# A helical minibinder on a Flavobacterium DUF6252 protein

## The target surface

The binder covers a patch of strands and adjoining loops, where aromatic and aliphatic side chains lie among charged ones. The target is a DUF6252 family protein from Flavobacterium sp., possibly a single domain of it, and the binder is a 94-residue helical miniprotein. All structures and outcomes described here are computed predictions, evaluated at the interface rather than measured.

Target sequence: MRKLLLLSVSILMVTLTACSSNDSNDNTTPTYIKFKVDDVTYAYQAETNTSLKKIITGRVGEGSTYREISLSMPVNPKVGSHKIVVDPSSANDAYTASFAPNSDTNSDGAIGKIIITSIDFKFIRGTFYFYADYGPTGAFINDGEFVADK

Starting binder sequence: SLLEEFREIFLEFLEEFLNPERREIAKDMFEYNYKKLLKKGKRIKKSDVYKFMYKNAEMAKKIYKGQKKKNGNVKKLLEHVARMLRVIKRLKRQ

Co-folded model of the target and the binder:
Amino acid sequence: MRKLLLLSVSILMVTLTACSSNDSNDNTTPTYIKFKVDDVTYAYQAETNTSLKKIITGRVGEGSTYREISLSMPVNPKVGSHKIVVDPSSANDAYTASFAPNSDTNSDGAIGKIIITSIDFKFIRGTFYFYADYGPTGAFINDGEFVADK
Amino acid sequence: SLLEEFREIFLEFLEEFLNPERREIAKDMFEYNYKKLLKKGKRIKKSDVYKFMYKNAEMAKKIYKGQKKKNGNVKKLLEHVARMLRVIKRLKRQ
């Protein structure tokens, strides 16, 4: 058994992971969405899409590794604390959220809170926490934080 | 009723829960699902009650596990979860 080969593979795996990391938070982009589920911290690039609602999304992976978190709010949200509600009566004033731990799991709704801490010319910032309801199961999303394009 | 007994146990469970954020969320989610169940009125089926109880017991288990990891005293939390599971078992036998 060749020790040098095993060391080479380990080193390559570490360097490839580090080199292939285009973590926007480390380099150029100040936007992110970060949260905990079951004591595991996730941090994704935050993407903002505004139409009838403002939707801040973090996503990674594909197929069975796909994960997505989404925060939906009014187009012109206000600084302050806002309840995340399940009953989306599709009001444009509602705040909602979801977390998909894989491509096959859909949220039936979430209850919690989004706290918008600041809005400036470029960015909207806040914190959040919620429980995502998947029917017979669910997940607590804790220690949520985002900085997203306005 | 078993439904009311379950509700009382869940509310007692929340009194022992130390994390204020998760307690508020758990209470709000429970009340939302409880009201939704009661809105069915005469059409409430045994399976609806079972699903309601199971869902909330699963949420309570997650709360217990999270509290246990924070090195808290969790004996009362576990006792309340066990009481919930016993109510579910009694429902299933009816």
């Amino acid at each position: 058994m060749r020790k040098l080969l095993l060391l080479s593979v380990s080193i390559l795996m570490v360097t490839l992971t580090a080199c292939s990391s285009n973590d926007s938070n480390d380099n150029t982009t100040p936007t992110y969405i970060k949260f905990k589920v079951d004591d595991v911290t996730y941090a994704y690039q935050a993407e903002t899409n505004t139409s009838l609602k403002k939707i801040i999304t973090g996503r990674v992976g594909e197929g069975s590794t796909y994960r997505e978190i989404s925060l939906s709010m009014p187009v012109n949200p206000k600084v302050g604390s806002h309840k995340i509600v399940v009953d989306p009566s599709s009001a444009n004033d509602a705040y909602t959220a979801s977390f998909a731990p894989n491509s096959d799991t859909n949220s039936d709704g979430a209850i919690g809170k989004i706290i918008i801490t600041s809005i400036d010319f470029k960015f909207i910032r806040g914190t959040f926490y919620f429980y995502a309801d998947y029917g017979p199961t669910g997940a607590f999303i804790n220690d949520g934080e985002f900085v997203a394009d306005k | 009723s078993l439904l009311e007994e379950f509700r009382e146990i869940f509310l007692e469970f929340l009194e022992e829960f130390l994390n204020p954020e998760r307690r508020e969320i758990a209470k709000d989610m429970f009340e939302y699902n409880y009201k939704k169940l009661l809105k069915k009125g005469k059409r409430i089926k045994k399976s609806d009650v079972y699903k309601f109880m199971y869902k909330n017991a699963e949420m309570a288990k997650k709360i217990y596990k999270g509290q246990k990891k924070k090195n808290g005293n969790v004996k009362k939390l576990l006792e309340h979860v066990a009481r919930m599971l016993r109510v579910i078992k009694r429902l299933k036998r009816q």

At the start, the binder's helix 2 lies across target Ile111, Tyr129, Tyr131 and Phe140. Helix 3 shares Tyr131 and Phe140 and reaches the target's Asp133 and the loop around Pro136. Each step applies one or more swaps to the binder and is compared with the baseline, the best design up to that point.

## The target's Pro136 loop and Tyr129 edge

Step 1, K55P, is predicted to impair binding severely. In helix 3, binder Lys55 forms a salt bridge with target Asp133 and a hydrogen bond to the backbone of Gly135. Proline keeps neither and only rests against target Pro136, while binder Lys62 loses its packing on target Phe140. The missing polar contacts probably matter, although proline may also distort the helix.

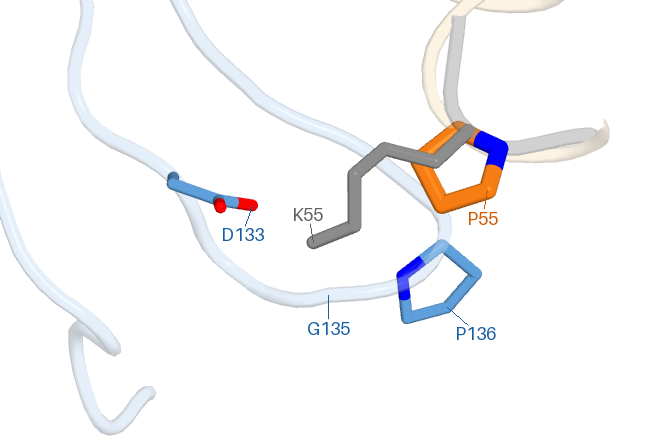
K55P beside target Asp133, Gly135 and Pro136, with the old side chain in gray, the new one in orange and target residues in blue. The close-ups each come from a single predicted structure, whose polar contacts are dashed; the text counts only contacts that most of the models share.

In step 2, E21Y+E24D+E58L underperforms in silico. Binder Tyr21 lies against target Tyr129, as the glutamate did, but the shorter Asp24 gives up the salt bridge to target Lys113. Position 58 only grazes target Pro136 with either side chain. Nearby, binder Tyr54 leaves that proline and Lys55 gains packing on target Gly135. The loss cannot be assigned to any one swap.

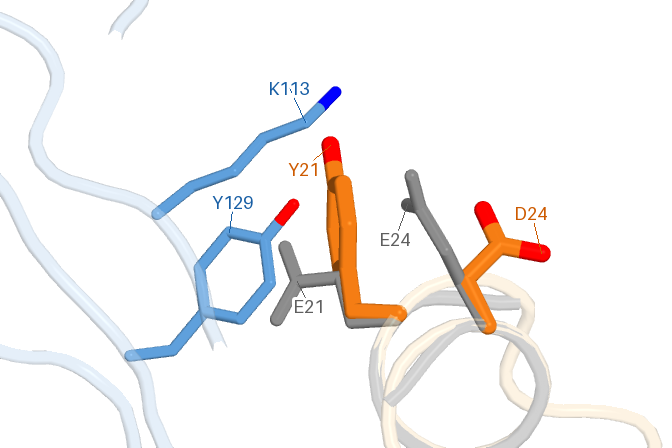
E21Y and E24D with target Lys113 and Tyr129.

Step 3, L18K, is superior by the score and becomes the baseline. Binder position 18 is in a loop and has no lasting contact with the target as leucine or lysine. The only addition is packing of binder Lys55 on target Gly135. Lysine may suit a solvent-facing loop better, but the contacts do little to explain the gain.

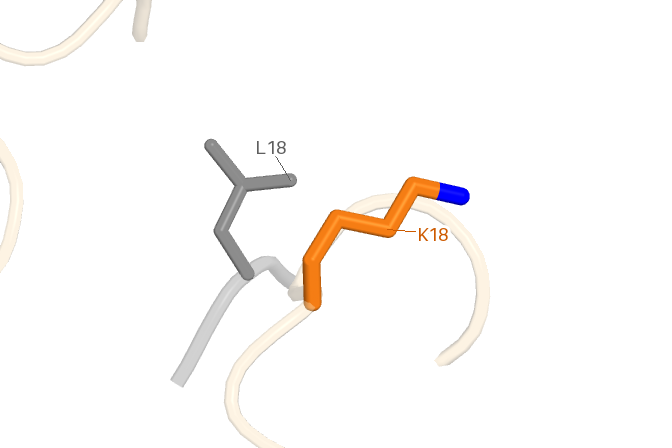
L18K, with no target residue near enough to be drawn.

Step 4, E21Y+E24D+Y54W, gives a large predicted loss. Again binder Tyr21 stays on target Tyr129 and Asp24 loses the link to target Lys113. In helix 3, Trp54 covers target Pro136 as the tyrosine did, so the larger ring finds no new partner. Its bulk could contribute to the steeper decline, but the background also differs from that of step 2.

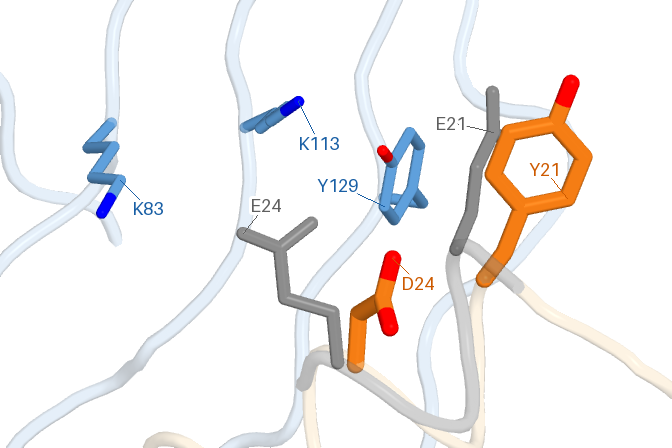
E21Y and E24D with target Lys83, Lys113 and Tyr129.

With E58N, step 5, predicted binding is essentially unchanged, and the baseline stays. Binder Asn58 turns a glancing contact with target Pro136 into a hydrogen bond to its backbone, while binder Lys55 loses its packing on target Gly135. A hydrogen bond at the rim may be worth little because water can supply the same interaction.

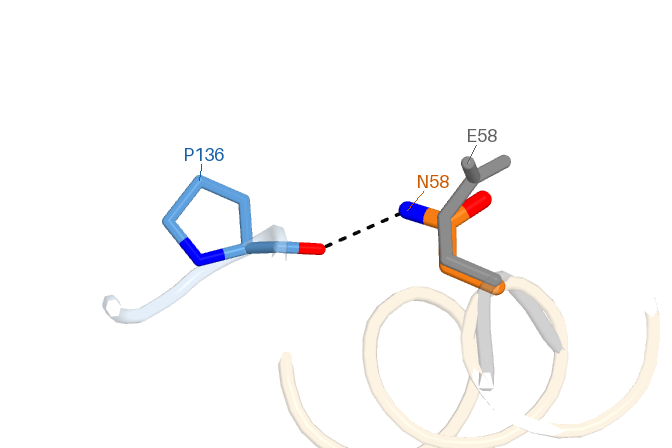
E58N next to target Pro136.

## Around the target's Tyr131 and Phe140

Step 6, E21R+K55L+I63Y, is far inferior by the score. In the baseline, binder Glu21 lies on target Tyr129, Lys55 pairs with target Asp133, and Ile63 rests on target Phe140. The variant cannot be placed reliably on the target, so its contacts are unknown. Removing Lys55 is a plausible cause, but the charge reversal at 21 and the larger ring at 63 could also contribute.

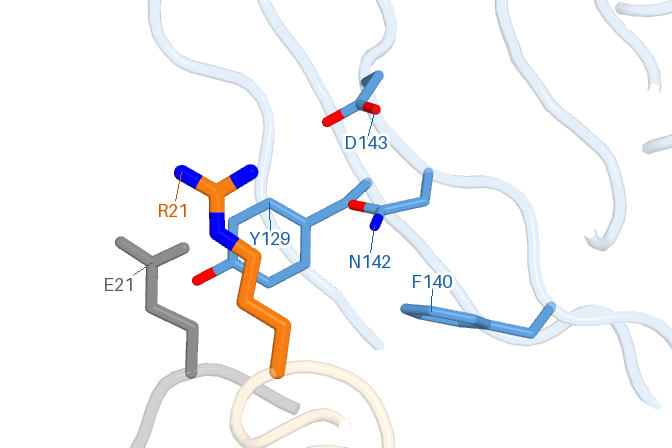
E21R with target Tyr129, Phe140, Asn142 and Asp143.

In step 7, N19R+E21K+L85K is predicted to diminish binding. Binder positions 19, in a loop, and 85, in helix 4, stay clear of the target before and after, and Lys21 keeps the packing on target Tyr129. The contacts therefore offer no explanation. All three swaps make the binder more positive, and L85K might also disturb its own fold.

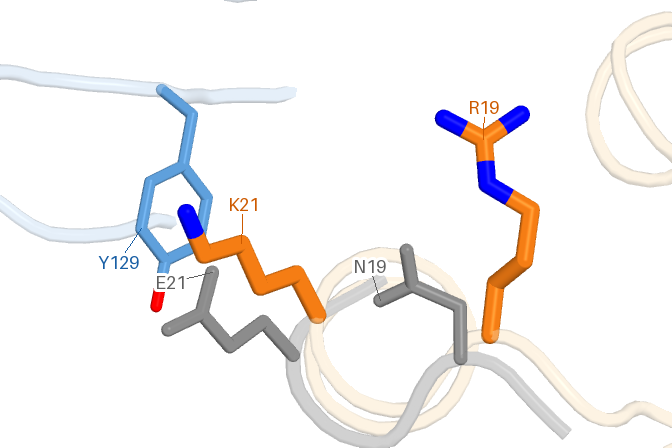
E21K and N19R near target Tyr129.

Step 8, R22K+M29K+K55N, underperforms badly in silico. In the baseline, binder Arg22 hydrogen-bonds to target Asn142, and Met29 packs against target Ile111, Tyr131 and Asp133. No dependable binding geometry emerges for the variant. Lysine at 29 would bring a charge into a largely nonpolar site, and asparagine at 55 cannot form the salt bridge to target Asp133, so either could be costly.

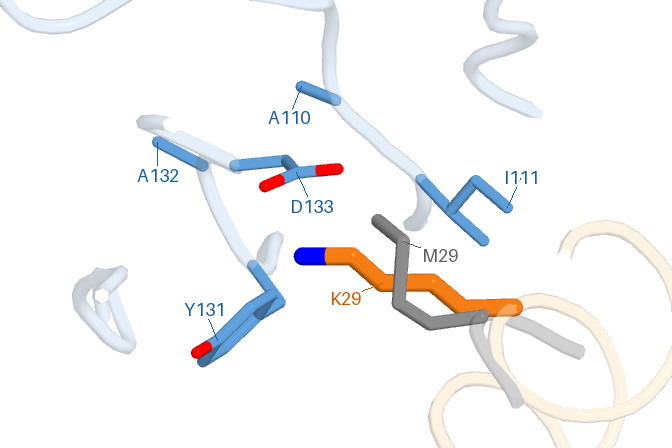
M29K, with the variant laid onto the earlier design's pose, among target Ala110, Ile111, Tyr131, Ala132 and Asp133.

A predicted loss follows R22G+E24Q+K62T in step 9. Binder Gly22 has no side chain to bond with target Asn142, and Gln24 drops the salt bridge to target Lys113. Thr62 still touches target Phe140 but loses the lysine's packing and backbone hydrogen bond at target Gly138. New contacts, from binder Ile25 to target Ile111 and from binder Lys68 to target Asp39, apparently do not compensate. Glycine may also weaken helix 2.

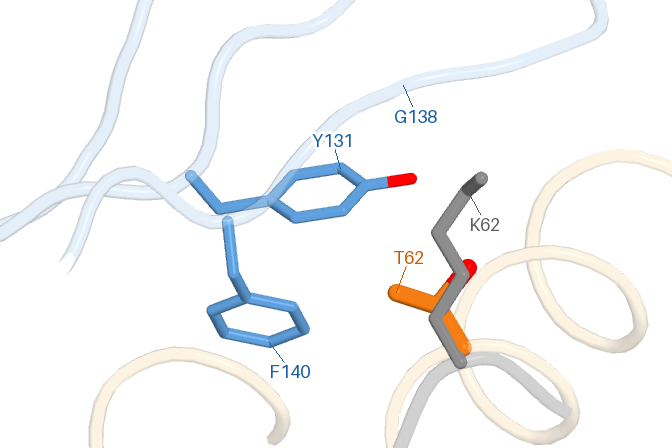
K62T with target Tyr131, Gly138 and Phe140.

## The target's Ile111 and Asn142 flanks

Step 10, D28E, leaves predicted binding about level and is not retained. The longer binder side chain keeps its contact with target Ile111 and reaches target Lys83 for a salt bridge, while binder Ile25 also meets Ile111. An exposed ion pair may barely repay the cost of shedding water and fixing two flexible side chains.

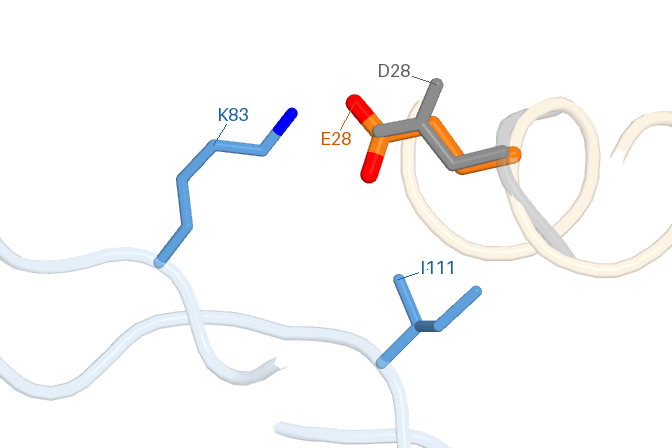
D28E with target Lys83 and Ile111.

Step 11, R22N+K51Y+N71G, is predicted to improve binding, and all three swaps are carried forward. Binder Asn22 preserves the hydrogen bond to target Asn142 and also packs against Phe140. In helix 3, Tyr51 reaches target Pro136, where the lysine had no stable contact, and aromatic rings generally stack well on proline. Gly71, like the asparagine before it, sits in a loop without a target partner.

Elsewhere, binder Glu24 gains a hydrogen bond to target Tyr129, while binder Asp28 and Met29 lose packing on target Ile111 and Asp133, respectively. The new packing at 22 and 51 is a reasonable explanation for the gain, though neither swap is tested alone.

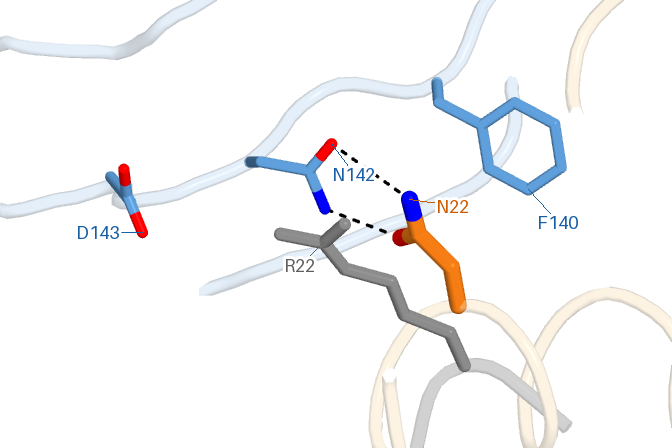
R22N with target Phe140, Asn142 and Asp143.

In step 12, N22R+D28F+K55E is predicted to diminish binding sharply. The swaps replace binder Asn22 at target Phe140 and Asn142, Asp28 at the fringe of target Ile111, and Lys55 at target Asp133. The resulting pose is too uncertain to interpret. Earlier baselines tolerate Arg22, so suspicion falls more on the bulky Phe28 and especially on Glu55, which would face an acid with an acid.

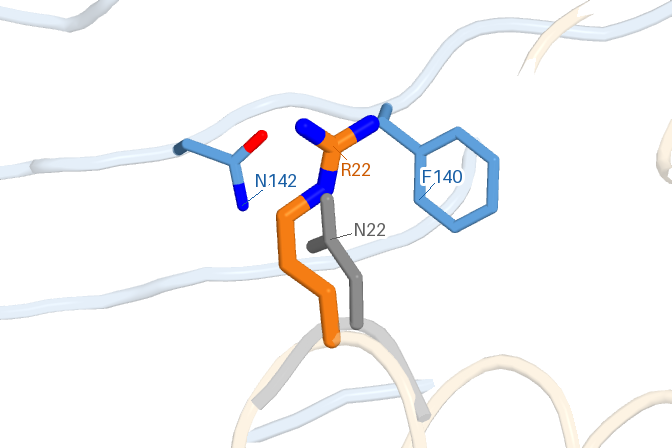
N22R, with the variant laid onto the earlier design's pose, beside target Phe140 and Asn142.

Step 13, E21K+Y32L+K55I, is markedly inferior by the score. Binder Lys21 stays on target Tyr129 and removes a like-charge pairing with target Asp143. Leu32, in helix 2, still packs on target Val86 and Ile111 but lacks the tyrosine's hydrogen bond to Asp87. Ile55 touches target Pro136 and gives up Asp133 and Gly135. Nonpolar packing appears to be a poor substitute for these polar contacts.

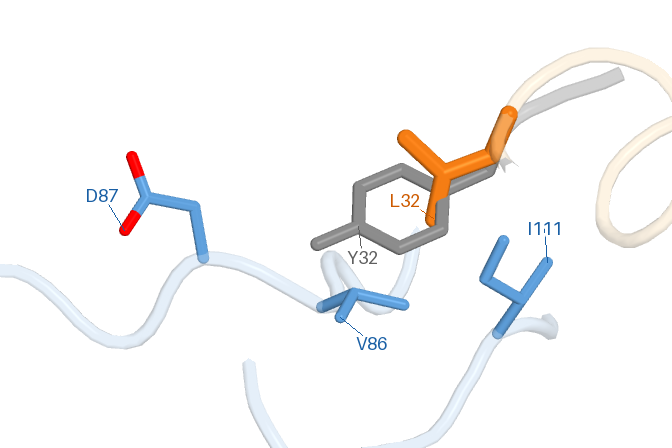
Y32L with target Val86, Asp87 and Ile111.

For E21D+E24K+Y32F, step 14, the predicted loss is large. Binder Asp21 remains on target Tyr129, but Lys24 loses both the hydrogen bond to that tyrosine and the salt bridge to target Lys113, whose charge it now shares. Phe32 packs on target Val86, Asp87 and Ile111 without the hydroxyl that bonded to Asp87. Binder Lys70 gains a salt bridge to target Asp39. The charge reversal at 24 is a likely contributor, though it is not isolated.

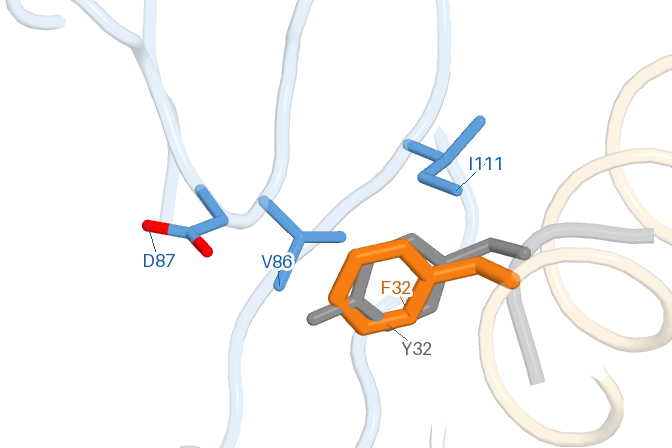
Y32F with target Val86, Asp87 and Ile111.

## The target's Tyr131 and surrounding charges

In step 15, F17I+M29F+Q67A outperforms the baseline in silico and replaces it. Binder positions 17, in a loop, and 67, in helix 3, have no persistent target contact in either form. Phe29 keeps the methionine's packing on target Ile111 and Tyr131 and extends to Asp133. Binder Glu21 gains hydrogen bonds to target Asn142 and the backbone of Asp143, and Glu24 now packs on target Tyr129. A rigid ring at 29 may seat helix 2 more snugly, but the other swaps could act indirectly.

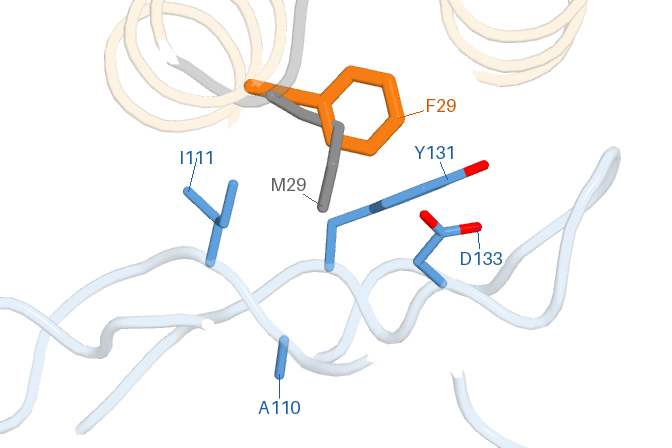
M29F with target Ala110, Ile111, Tyr131 and Asp133.

Step 16, K55R+K62L+K70A, is predicted to impair binding heavily. The binder shifts on the target. Its Arg55 does not pair with target Asp133, instead engaging Tyr131 and the backbone from Gly135 to Thr137. Leu62 leaves target Gly138 and lies on Tyr129 and Phe140, while Ala70 forfeits the salt bridge to target Asp39.

Helix 2 finds new partners in target Ser81, Lys83 and Lys113, but binder Glu21 loses its hold on target Tyr129, Asn142 and Asp143. The three lysines may together set the binder's position, and keeping a positive charge at 55 is not enough to preserve it.

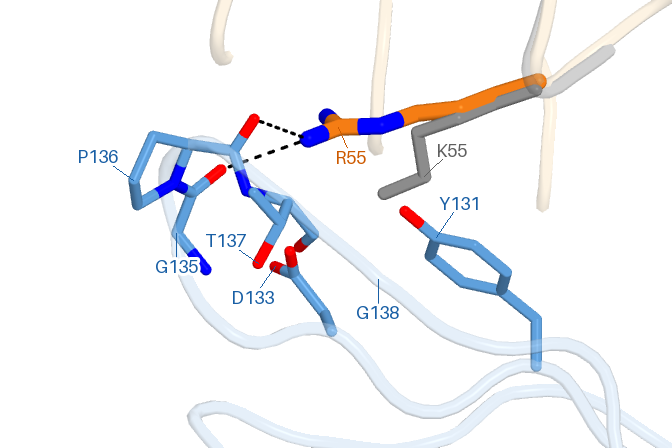
K55R, with the old binder laid onto the new pose, beside target Tyr131, Asp133 and Gly135 through Gly138.

Step 17, E24Q, makes no appreciable difference by the score and is not adopted. Binder Glu24 forms salt bridges with target Lys83 and Lys113 and both bonds to and packs on Tyr129, whereas glutamine only brushes that tyrosine. Binder Asp28 also loses its salt bridge to target Lys83. These exposed contacts thus seem dispensable, which suggests that the loss in step 9 owes more to R22G or K62T.

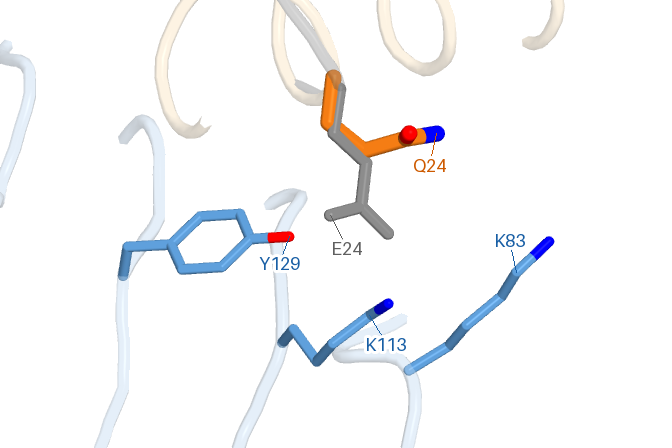
E24Q with target Lys83, Lys113 and Tyr129.

## The resulting complex

The best design is that of step 15, carrying F17I+L18K+R22N+M29F+K51Y+Q67A+N71G. It is far superior to the starting binder by the score, and its interface is predicted with confidence.

Final binder sequence: SLLEEFREIFLEFLEEIKNPENREIAKDFFEYNYKKLLKKGKRIKKSDVYYFMYKNAEMAKKIYKGAKKKGGNVKKLLEHVARMLRVIKRLKRQ

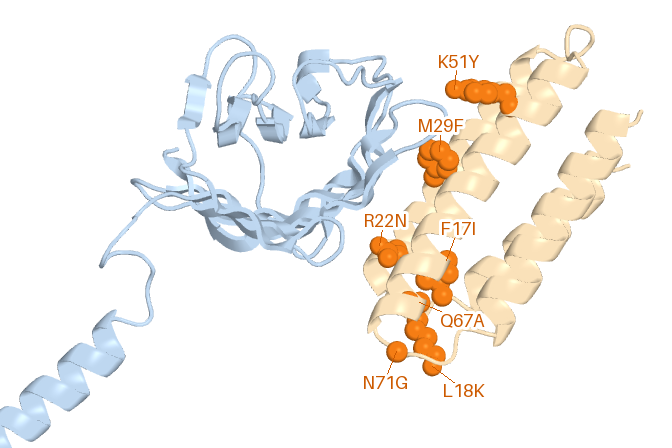
The whole final complex, with the target in pale blue, the binder in pale orange and side chains that differ from the start as orange spheres.

## What this target wants from a binder

The predictions favor a nonpolar center over the target's Ile111, Tyr129, Tyr131 and Phe140, supplied by binder Ile25, Phe29, Met59 and Ile63. Binder Tyr32 extends this patch to target Val86, and Tyr51 and Tyr54 cover target Pro136. Phe29 and Tyr51 each arrive with other swaps, and Ile25 and Met59 are never varied, so their individual value is inferred.

Among polar residues, the clearest predicted preference is for binder Lys55 opposite target Asp133. Every variant that replaces it does far worse, although only proline is tested alone. The favored design also has Glu21 and Asn22 hydrogen-bonding to target Asn142, Lys62 reaching the backbone of target Gly138, and Lys70 near target Asp39. The rim is more permissive, accepting glutamate or glutamine at binder position 24, either acid at 28, and glutamate or asparagine at 58.

The predictions argue against proline at binder position 55 and, more tentatively, against an acid or nonpolar residue there, a charge at 29, lysine at 24, or replacing Glu21 or Tyr32. They give little reward for an extra exposed salt bridge or hydrogen bond alone.